Shaping a minibinder for an AraC-type domain

A phenylalanine on one of the target's strands lies against both helices of a 64-residue minibinder. The target is a bacterial AraC-type arabinose-binding/dimerisation domain-containing protein. Every structure here, like every gain, loss or tie, is computed rather than measured.

Target sequence: MTTYKHTAEEADRFNKHGIDLTVYGQDDPSATVVRVNVERGHFQEFFNVRSSYIYYVVSGQGVFYLNGEAVTVGATDLITVPPNTRIHYFGSMEMVLTVAPAFNEQDERHVRFISESESPY

Starting binder: SGLTEEEAKEKGKEYDALFYELFQARQDGEITKEEYEKRFSELNEAFEKFVEENEEHLEYADVF

In silico complex, binder last:
């Protein structure tokens, strides 16, 4: 028996606005860690008023738009996004997302929906 | 607006589902790119009006 391990088999897995998410059932107020698989893009722009979003690119490539600034990324890159920064991205990539402090839906703010036609992927 | 906080949140979730369904329809090849863009524009216009009318209750589905 292990009290430290959370498996992908036990996780919640779903698609949301173009990304496939694996959300582990951890209950740690310090951070939330999510696996993100991106086929073409995340077709919703948003920001978090409290938490930093830290994306580590495991494989593939993409482009982030952070307050409108385009930042290209590839495998082994790390993107650190402080609170109150508008985020959307396009790509064909797998990432690990850390939200610190832990994700709370009340901290999320919607900016706009994005047409899938905006993705070059 | 004439909506309560809970009603505005629920309607926001309904819009989220409509955008997702439209995205899926295009991705599955059920509609053309031109038809997707038209429906997206119409749905987004309606959504932006909803947000403007309910800005004190602004909520949306979880995003990552």
């Amino acid at each position: 028996m292990t009290t430290y391990k959370h498996t992908a088999e036990e996780a919640d897995r779903f698609n949301k606005h173009g990304i496939d998410l694996t959300v582990y059932g951890q209950d740690d107020p310090s951070a939330t860690v999510v696996r993100v698989n991106v086929e073409r893009g995340h077709f919703q722009e948003f920001f978090n008023v409290r938490s930093s979003y830290i994306y580590y690119v495991v494989s593939g490539q993409g482009v982030f738009y952070l307050n409108g600034e385009a930042v290209t990324v590839g495998a082994t890159d790390l993107i650190t996004v402080p609170p109150n920064t508008r985020i959307h991205y396009f790509g064909s990539m797998e990432m690990v997302l850390t939200v610190a402090p832990a994700f709370n839906e009340q901290d999320e703010r919607h900016v706009r929906f994005i047409s899938e036609s905006e993705s070059p992927y | 607006s004439g909506l309560t906080e809970e009603e505005a949140k629920e309607k926001g979730k309904e819009y989220d589902a409509l955008f997702y369904e439209l995205f899926q329809a295009r991705q599955d090849g059920e509609i053309t790119k031109e038809e997707y863009e038209k429906r997206f524009s119409e749905l987004n216009e309606a959504f932006e009006k909803f947000v403007e009318e309910n800005e004190e209750h602004l909520e949306y589905a979880d995003v990552f």

That phenylalanine, target Phe113, meets binder Phe19 from the first helix and Phe40 and Phe47 from the second. The binder ends in a loop whose Phe64 rests among hydrophobic target residues. Each round edits the parent, the best binder so far.

Would changing asparagine 44 to aspartate make binding weaker or stronger? Weaker, the prediction says. Binder Asn44, on the second helix, only grazes target Phe113, and the variant cannot be placed reliably. A charge may be unwelcome beside that ring. The starting design remains the parent.

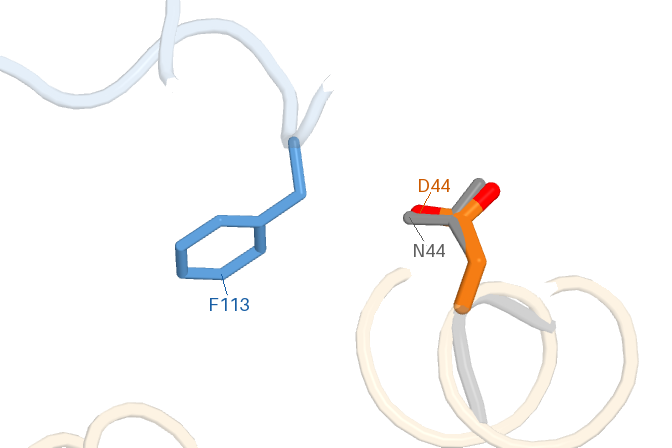
Asparagine 44 (gray) to aspartate (orange) near target Phe113 (blue), with the variant laid onto the parent's pose. Dashes in these pictures mark polar contacts in a single prediction; only those that persist from model to model count as bonds in the text.

Is a binder with tyrosine 60 to threonine and valine 63 to glutamine a weaker or stronger partner? Apparently neither, as modelled. In the terminal loop, Thr60 keeps the tyrosine's contact with target His110. Gln63 loses target His42 but adds a hydrogen bond to target Gln44, perhaps an even trade. Neither edit is kept.

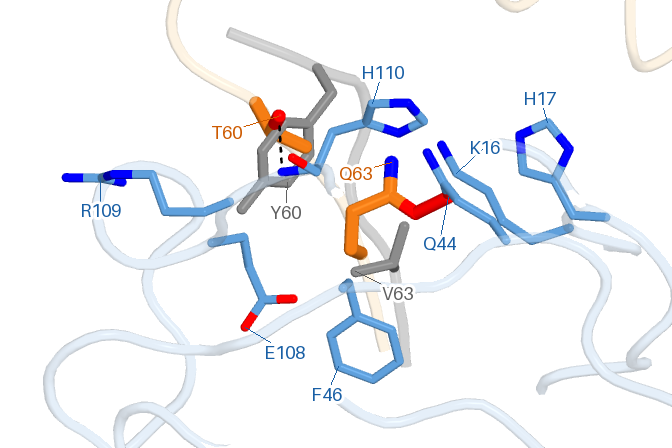
Tyrosine 60 to threonine and valine 63 to glutamine, with target Gln44, Phe46, Glu108 and His110.

Does changing aspartate 62 to alanine give a binder at least as good as the parent? Yes, and it is predicted to surpass it. Binder Asp62 holds a negative charge near target Glu105, whereas alanine rests against target Phe103, and binder Val63 and Phe64 gain backbone hydrogen bonds. Removing the repulsion probably lets the loop settle. This variant becomes the parent.

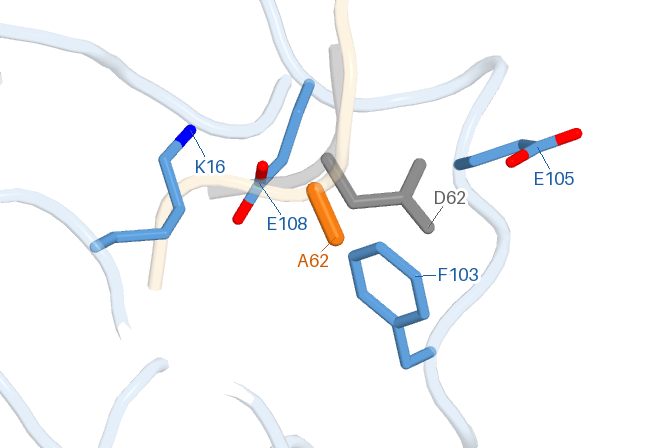
Aspartate 62 to alanine, with target Phe103, Glu105 and Glu108.

How would binding shift with glutamate 37 to tyrosine? It is expected to stay about level. On the second helix, hydrogen bonds to target Ser115 and Ser117 give way to packing against target Arg40 and Tyr121. The whole binder shifts, with gains and losses elsewhere that may cancel. The parent stays.

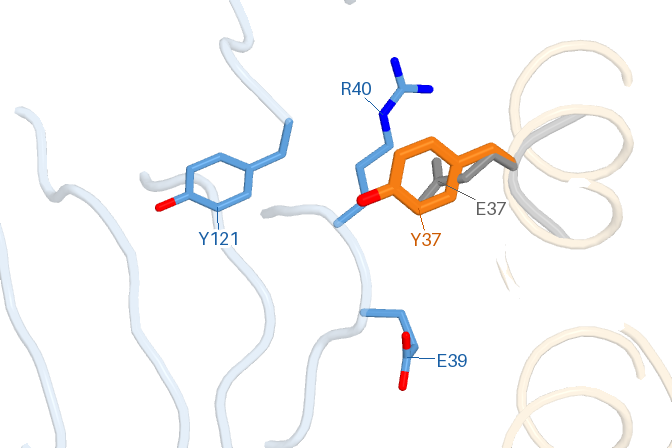
Glutamate 37 to tyrosine, with target Glu39, Arg40 and Tyr121 and the parent laid onto the new pose.

Do phenylalanine 19 to isoleucine and glutamate 37 to threonine together hurt or help? They hurt predicted binding. The original side chains reach target Phe113, Ser115 and Ser117. Shorter, branched ones might not, but the variant has no dependable placement, and neither edit can be blamed alone. Both are dropped.

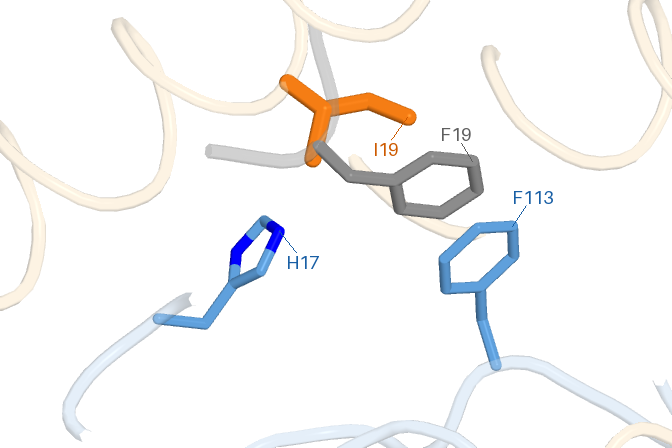
Phenylalanine 19 to isoleucine, laid onto the parent's pose, with target His17 and Phe113.

Is it true that the binder loses ground with phenylalanine 19 to methionine and tyrosine 36 to asparagine? True, it is modelled to bind less well. One lost ring lay against target Phe113; the other lay against target Glu116 and hydrogen-bonded to its backbone. The new contacts are uncertain, and either loss could matter. The parent stands.

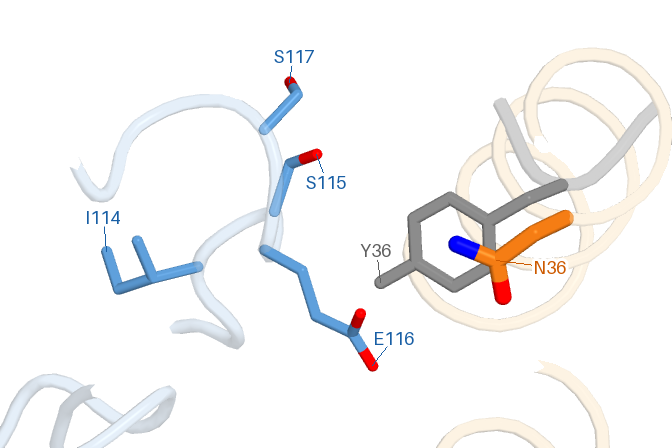
Tyrosine 36 to asparagine, with target Ile114, Ser115, Glu116 and Ser117.

Would phenylalanine 19 to tryptophan alone weaken or strengthen binding? Weaken it, by prediction, so the edit is set aside. Tryptophan is still aromatic but may be too bulky for the space beside target Phe113. Without a trustworthy pose, that remains a guess.

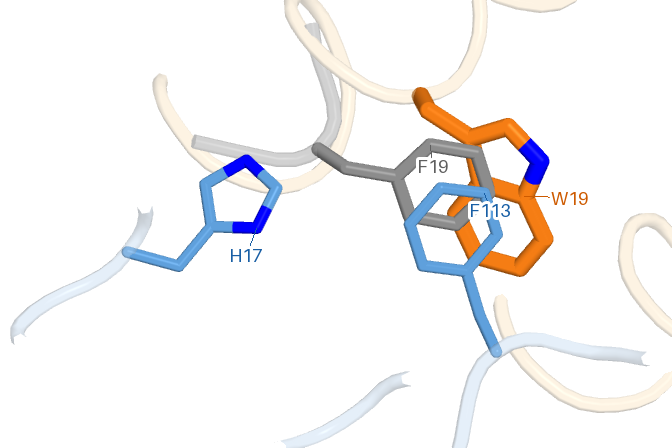
Phenylalanine 19 to tryptophan, with target His17 and Phe113.

Do tyrosine 36 to leucine and glutamate 37 to aspartate make a weaker or stronger partner? Far weaker, it appears from the computation. Leucine has no hydroxyl to offer the backbone of target Glu116, and aspartate has less reach toward target Ser115 and Ser117. No clear pose emerges to separate these effects, and the pair is discarded.

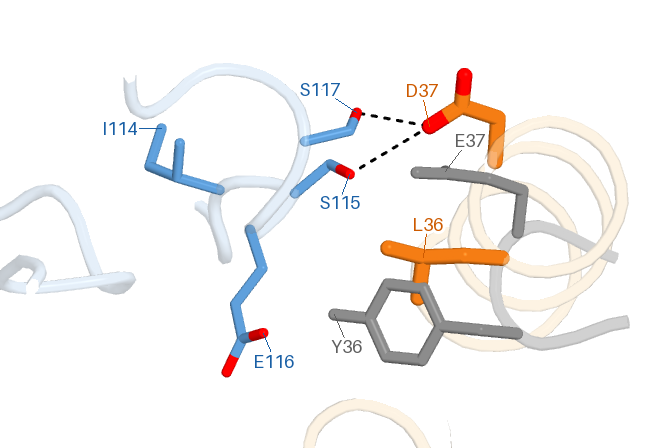
Tyrosine 36 to leucine and glutamate 37 to aspartate, with target Ser115, Glu116 and Ser117.

With tyrosine 20 to histidine and tyrosine 60 to serine, is the binder at least the parent's equal? Yes, it roughly matches it in predicted binding. On the first helix, Tyr20 leans on target His17, which histidine only brushes. Ser60 gives up target His110 for a hydrogen bond to the backbone of target Glu108, possibly compensating. The parent is unchanged.

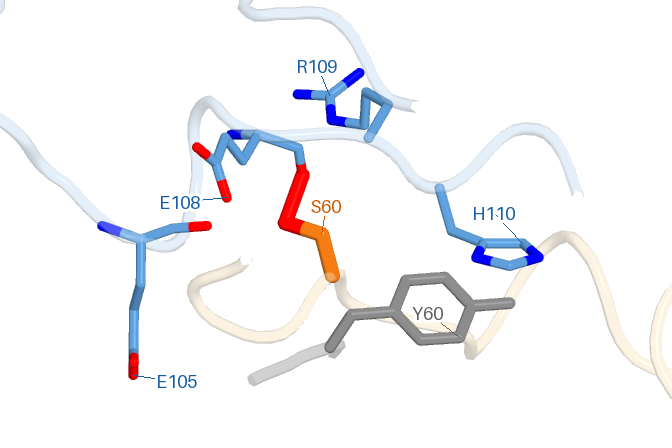
Tyrosine 60 to serine, with target Glu108, Arg109 and His110.

How would binding respond to tyrosine 20 to asparagine plus glutamate 37 to aspartate? It is predicted to strengthen. Binder Asn20 lies against target Lys16 and hydrogen-bonds to the backbone of target His17, a job suited to a small amide. Binder Asp37 keeps only the bond to target Ser117. Both edits carry forward, their shares unknown. Since aspartate is tolerated here, Leu36 looks the likelier cause of the earlier large loss.

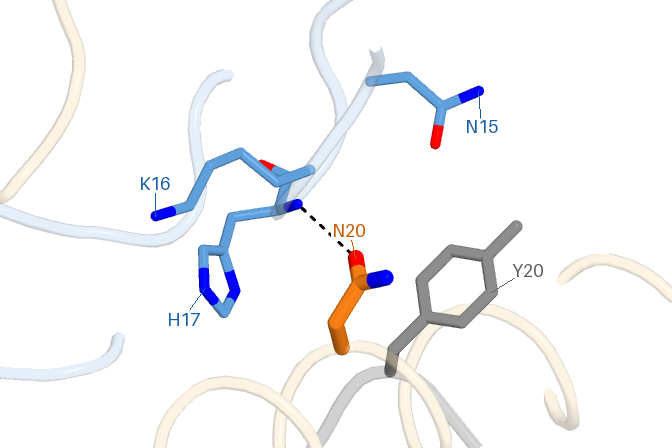
Tyrosine 20 to asparagine, with target Asn15, Lys16 and His17.

Do glycine 12 to phenylalanine and tyrosine 60 to tryptophan hurt or help? They help predicted binding greatly. Gly12, on the first helix, makes no lasting contact, while phenylalanine reaches target His110. Position 60 leaves that histidine, and its larger ring lies on target Glu105 and Gln106. Binder Glu59 and Ala61 gain backbone hydrogen bonds to target Arg109 and Glu108, respectively. Together the rings seem to cover more surface and secure the loop, and both enter the parent.

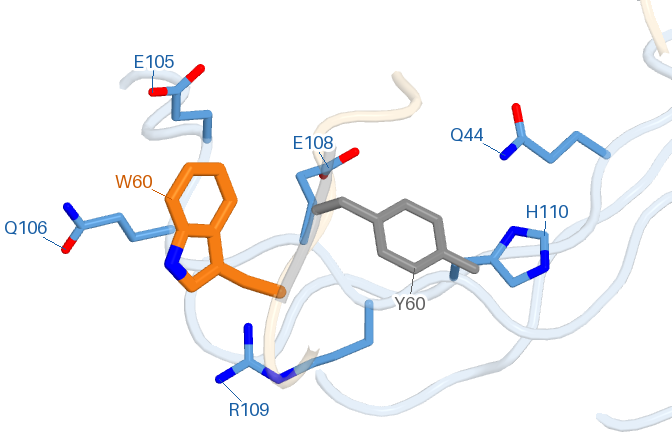
Tyrosine 60 to tryptophan, with target Glu105, Gln106, Glu108, Arg109 and His110.

Is it true that this parent binds less well with asparagine 44 to aspartate? True, and the computed loss is large. Either side chain only skims target Phe113. Elsewhere, binder Gln27 gains target Arg40 and binder Asn20 loses target Lys16, which hardly explains so large a drop. Both tests of this edit suggest a cost for negative charge here, and Asn44 stays.

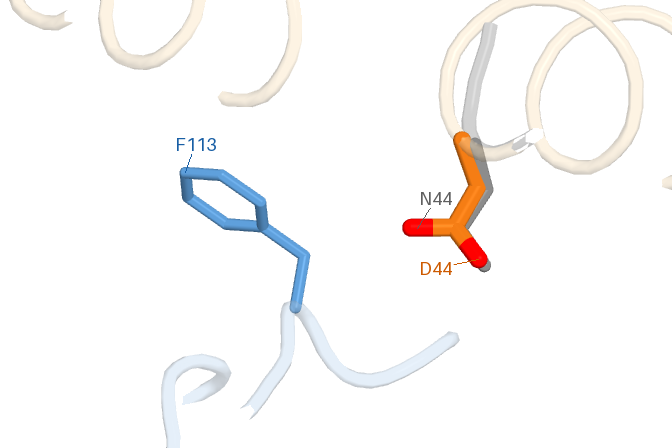
Asparagine 44 to aspartate, beside target Phe113.

Would tryptophan 60 to lysine bind more weakly or more strongly? More weakly, the model suggests. Lysine makes only glancing contact where the ring covered target Glu105 and Gln106, and the loop loses its salt bridge to target Arg109 and a backbone bond to target Glu108. Smaller residues were tolerated in place of tyrosine, so this may reflect a benefit peculiar to tryptophan or a cost of positive charge. Trp60 is retained.

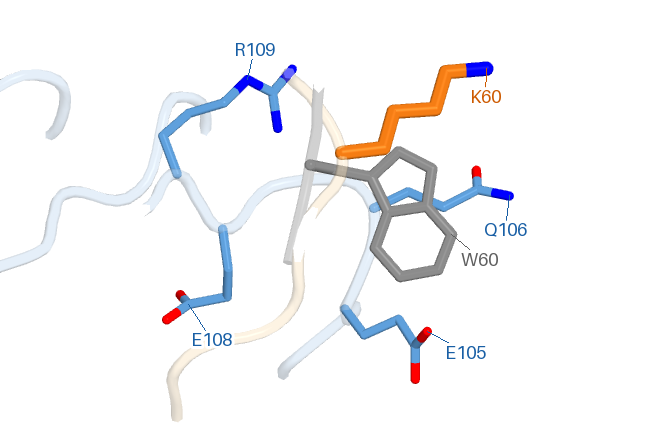
Tryptophan 60 to lysine, with target Glu105, Gln106, Glu108 and Arg109.

Is the binder a weaker or stronger partner with aspartate 16 to serine and phenylalanine 40 to valine? Much weaker, as predicted. On the first helix, Ser16 lacks the aspartate's hydrogen bond to target His17. On the second, Val40 still touches target Phe113 but no longer reaches Ile114 or Ser115. Both may be too short, though their effects cannot be separated. Neither is kept.

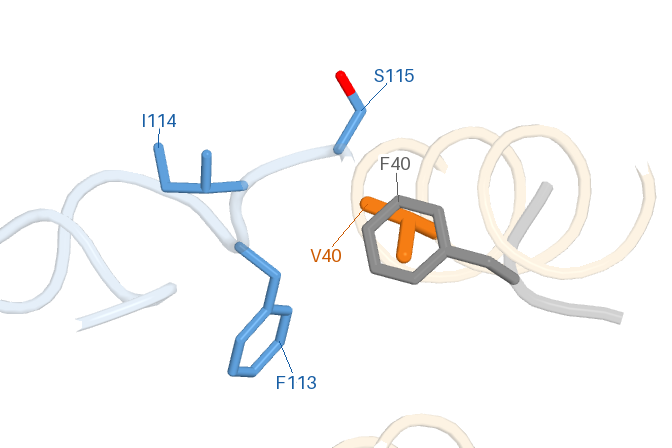
Phenylalanine 40 to valine, with target Phe113, Ile114 and Ser115.

Does valine 63 to asparagine meet the parent's standard? No, its predicted binding falls short. Valine sits against target Gln44 and Phe46, its backbone bonded to target Lys16 and Glu108. Asparagine touches target Phe103 instead, and nearby loop contacts disappear. Since glutamine held this site in an earlier pair, fit may matter more than polarity. Valine stays.

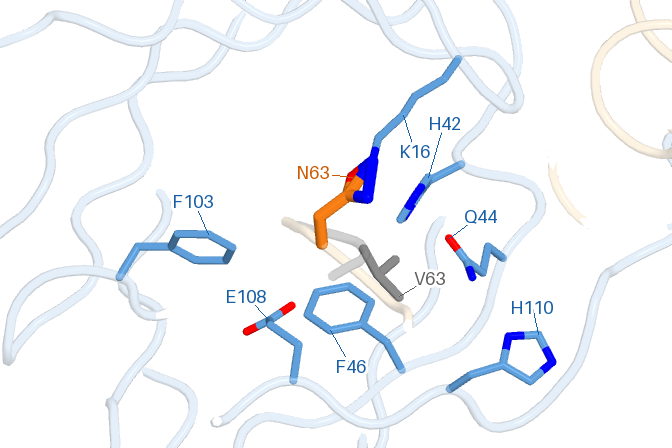
Valine 63 to asparagine, with target Lys16, Gln44, Phe46, Phe103 and Glu108.

How would binding shift with phenylalanine 19 to glutamine? It is expected to weaken. Both side chains lie against target Phe113, but a polar amide probably makes a poorer partner for that ring. The parent is kept.

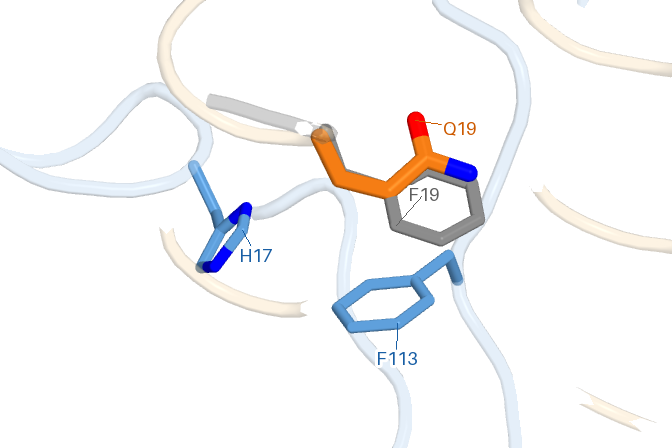
Phenylalanine 19 to glutamine, with target His17 and Phe113.

The best design carries Phe12, Asn20, Asp37, Trp60 and Ala62, and is predicted to bind far better than the start.

Its sequence: SGLTEEEAKEKFKEYDALFNELFQARQDGEITKEEYDKRFSELNEAFEKFVEENEEHLEWAAVF

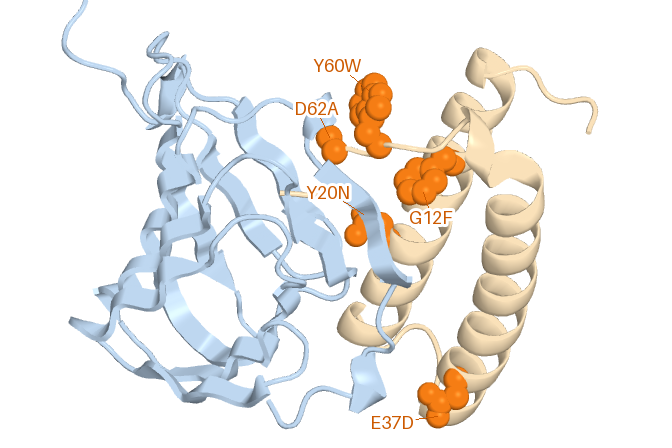
The final complex, with the target pale blue, the binder pale orange and side chains that differ from the start as orange spheres.

The predictions favor a binder whose helices cover target Phe113 and His110 with phenylalanines at 12, 19, 40 and 47. Of these, only Phe19 is tested alone, and Phe47 is never varied. Around them, binder Asp16 and Asn20 hydrogen-bond to target His17, while Tyr36 and Asp37 engage target Glu116 and Ser117. In the binder's loop, the favored set is a broad ring at 60, a small neutral residue at 62 and valine at 63, with the unedited Phe64 on the hydrophobic patch.

The same predictions argue against aspartate at binder positions 44 and 62, tryptophan or glutamine at 19, lysine at 60 and asparagine at 63. Less directly, from paired edits, they also argue against shrinking Asp16, Tyr36 or Phe40.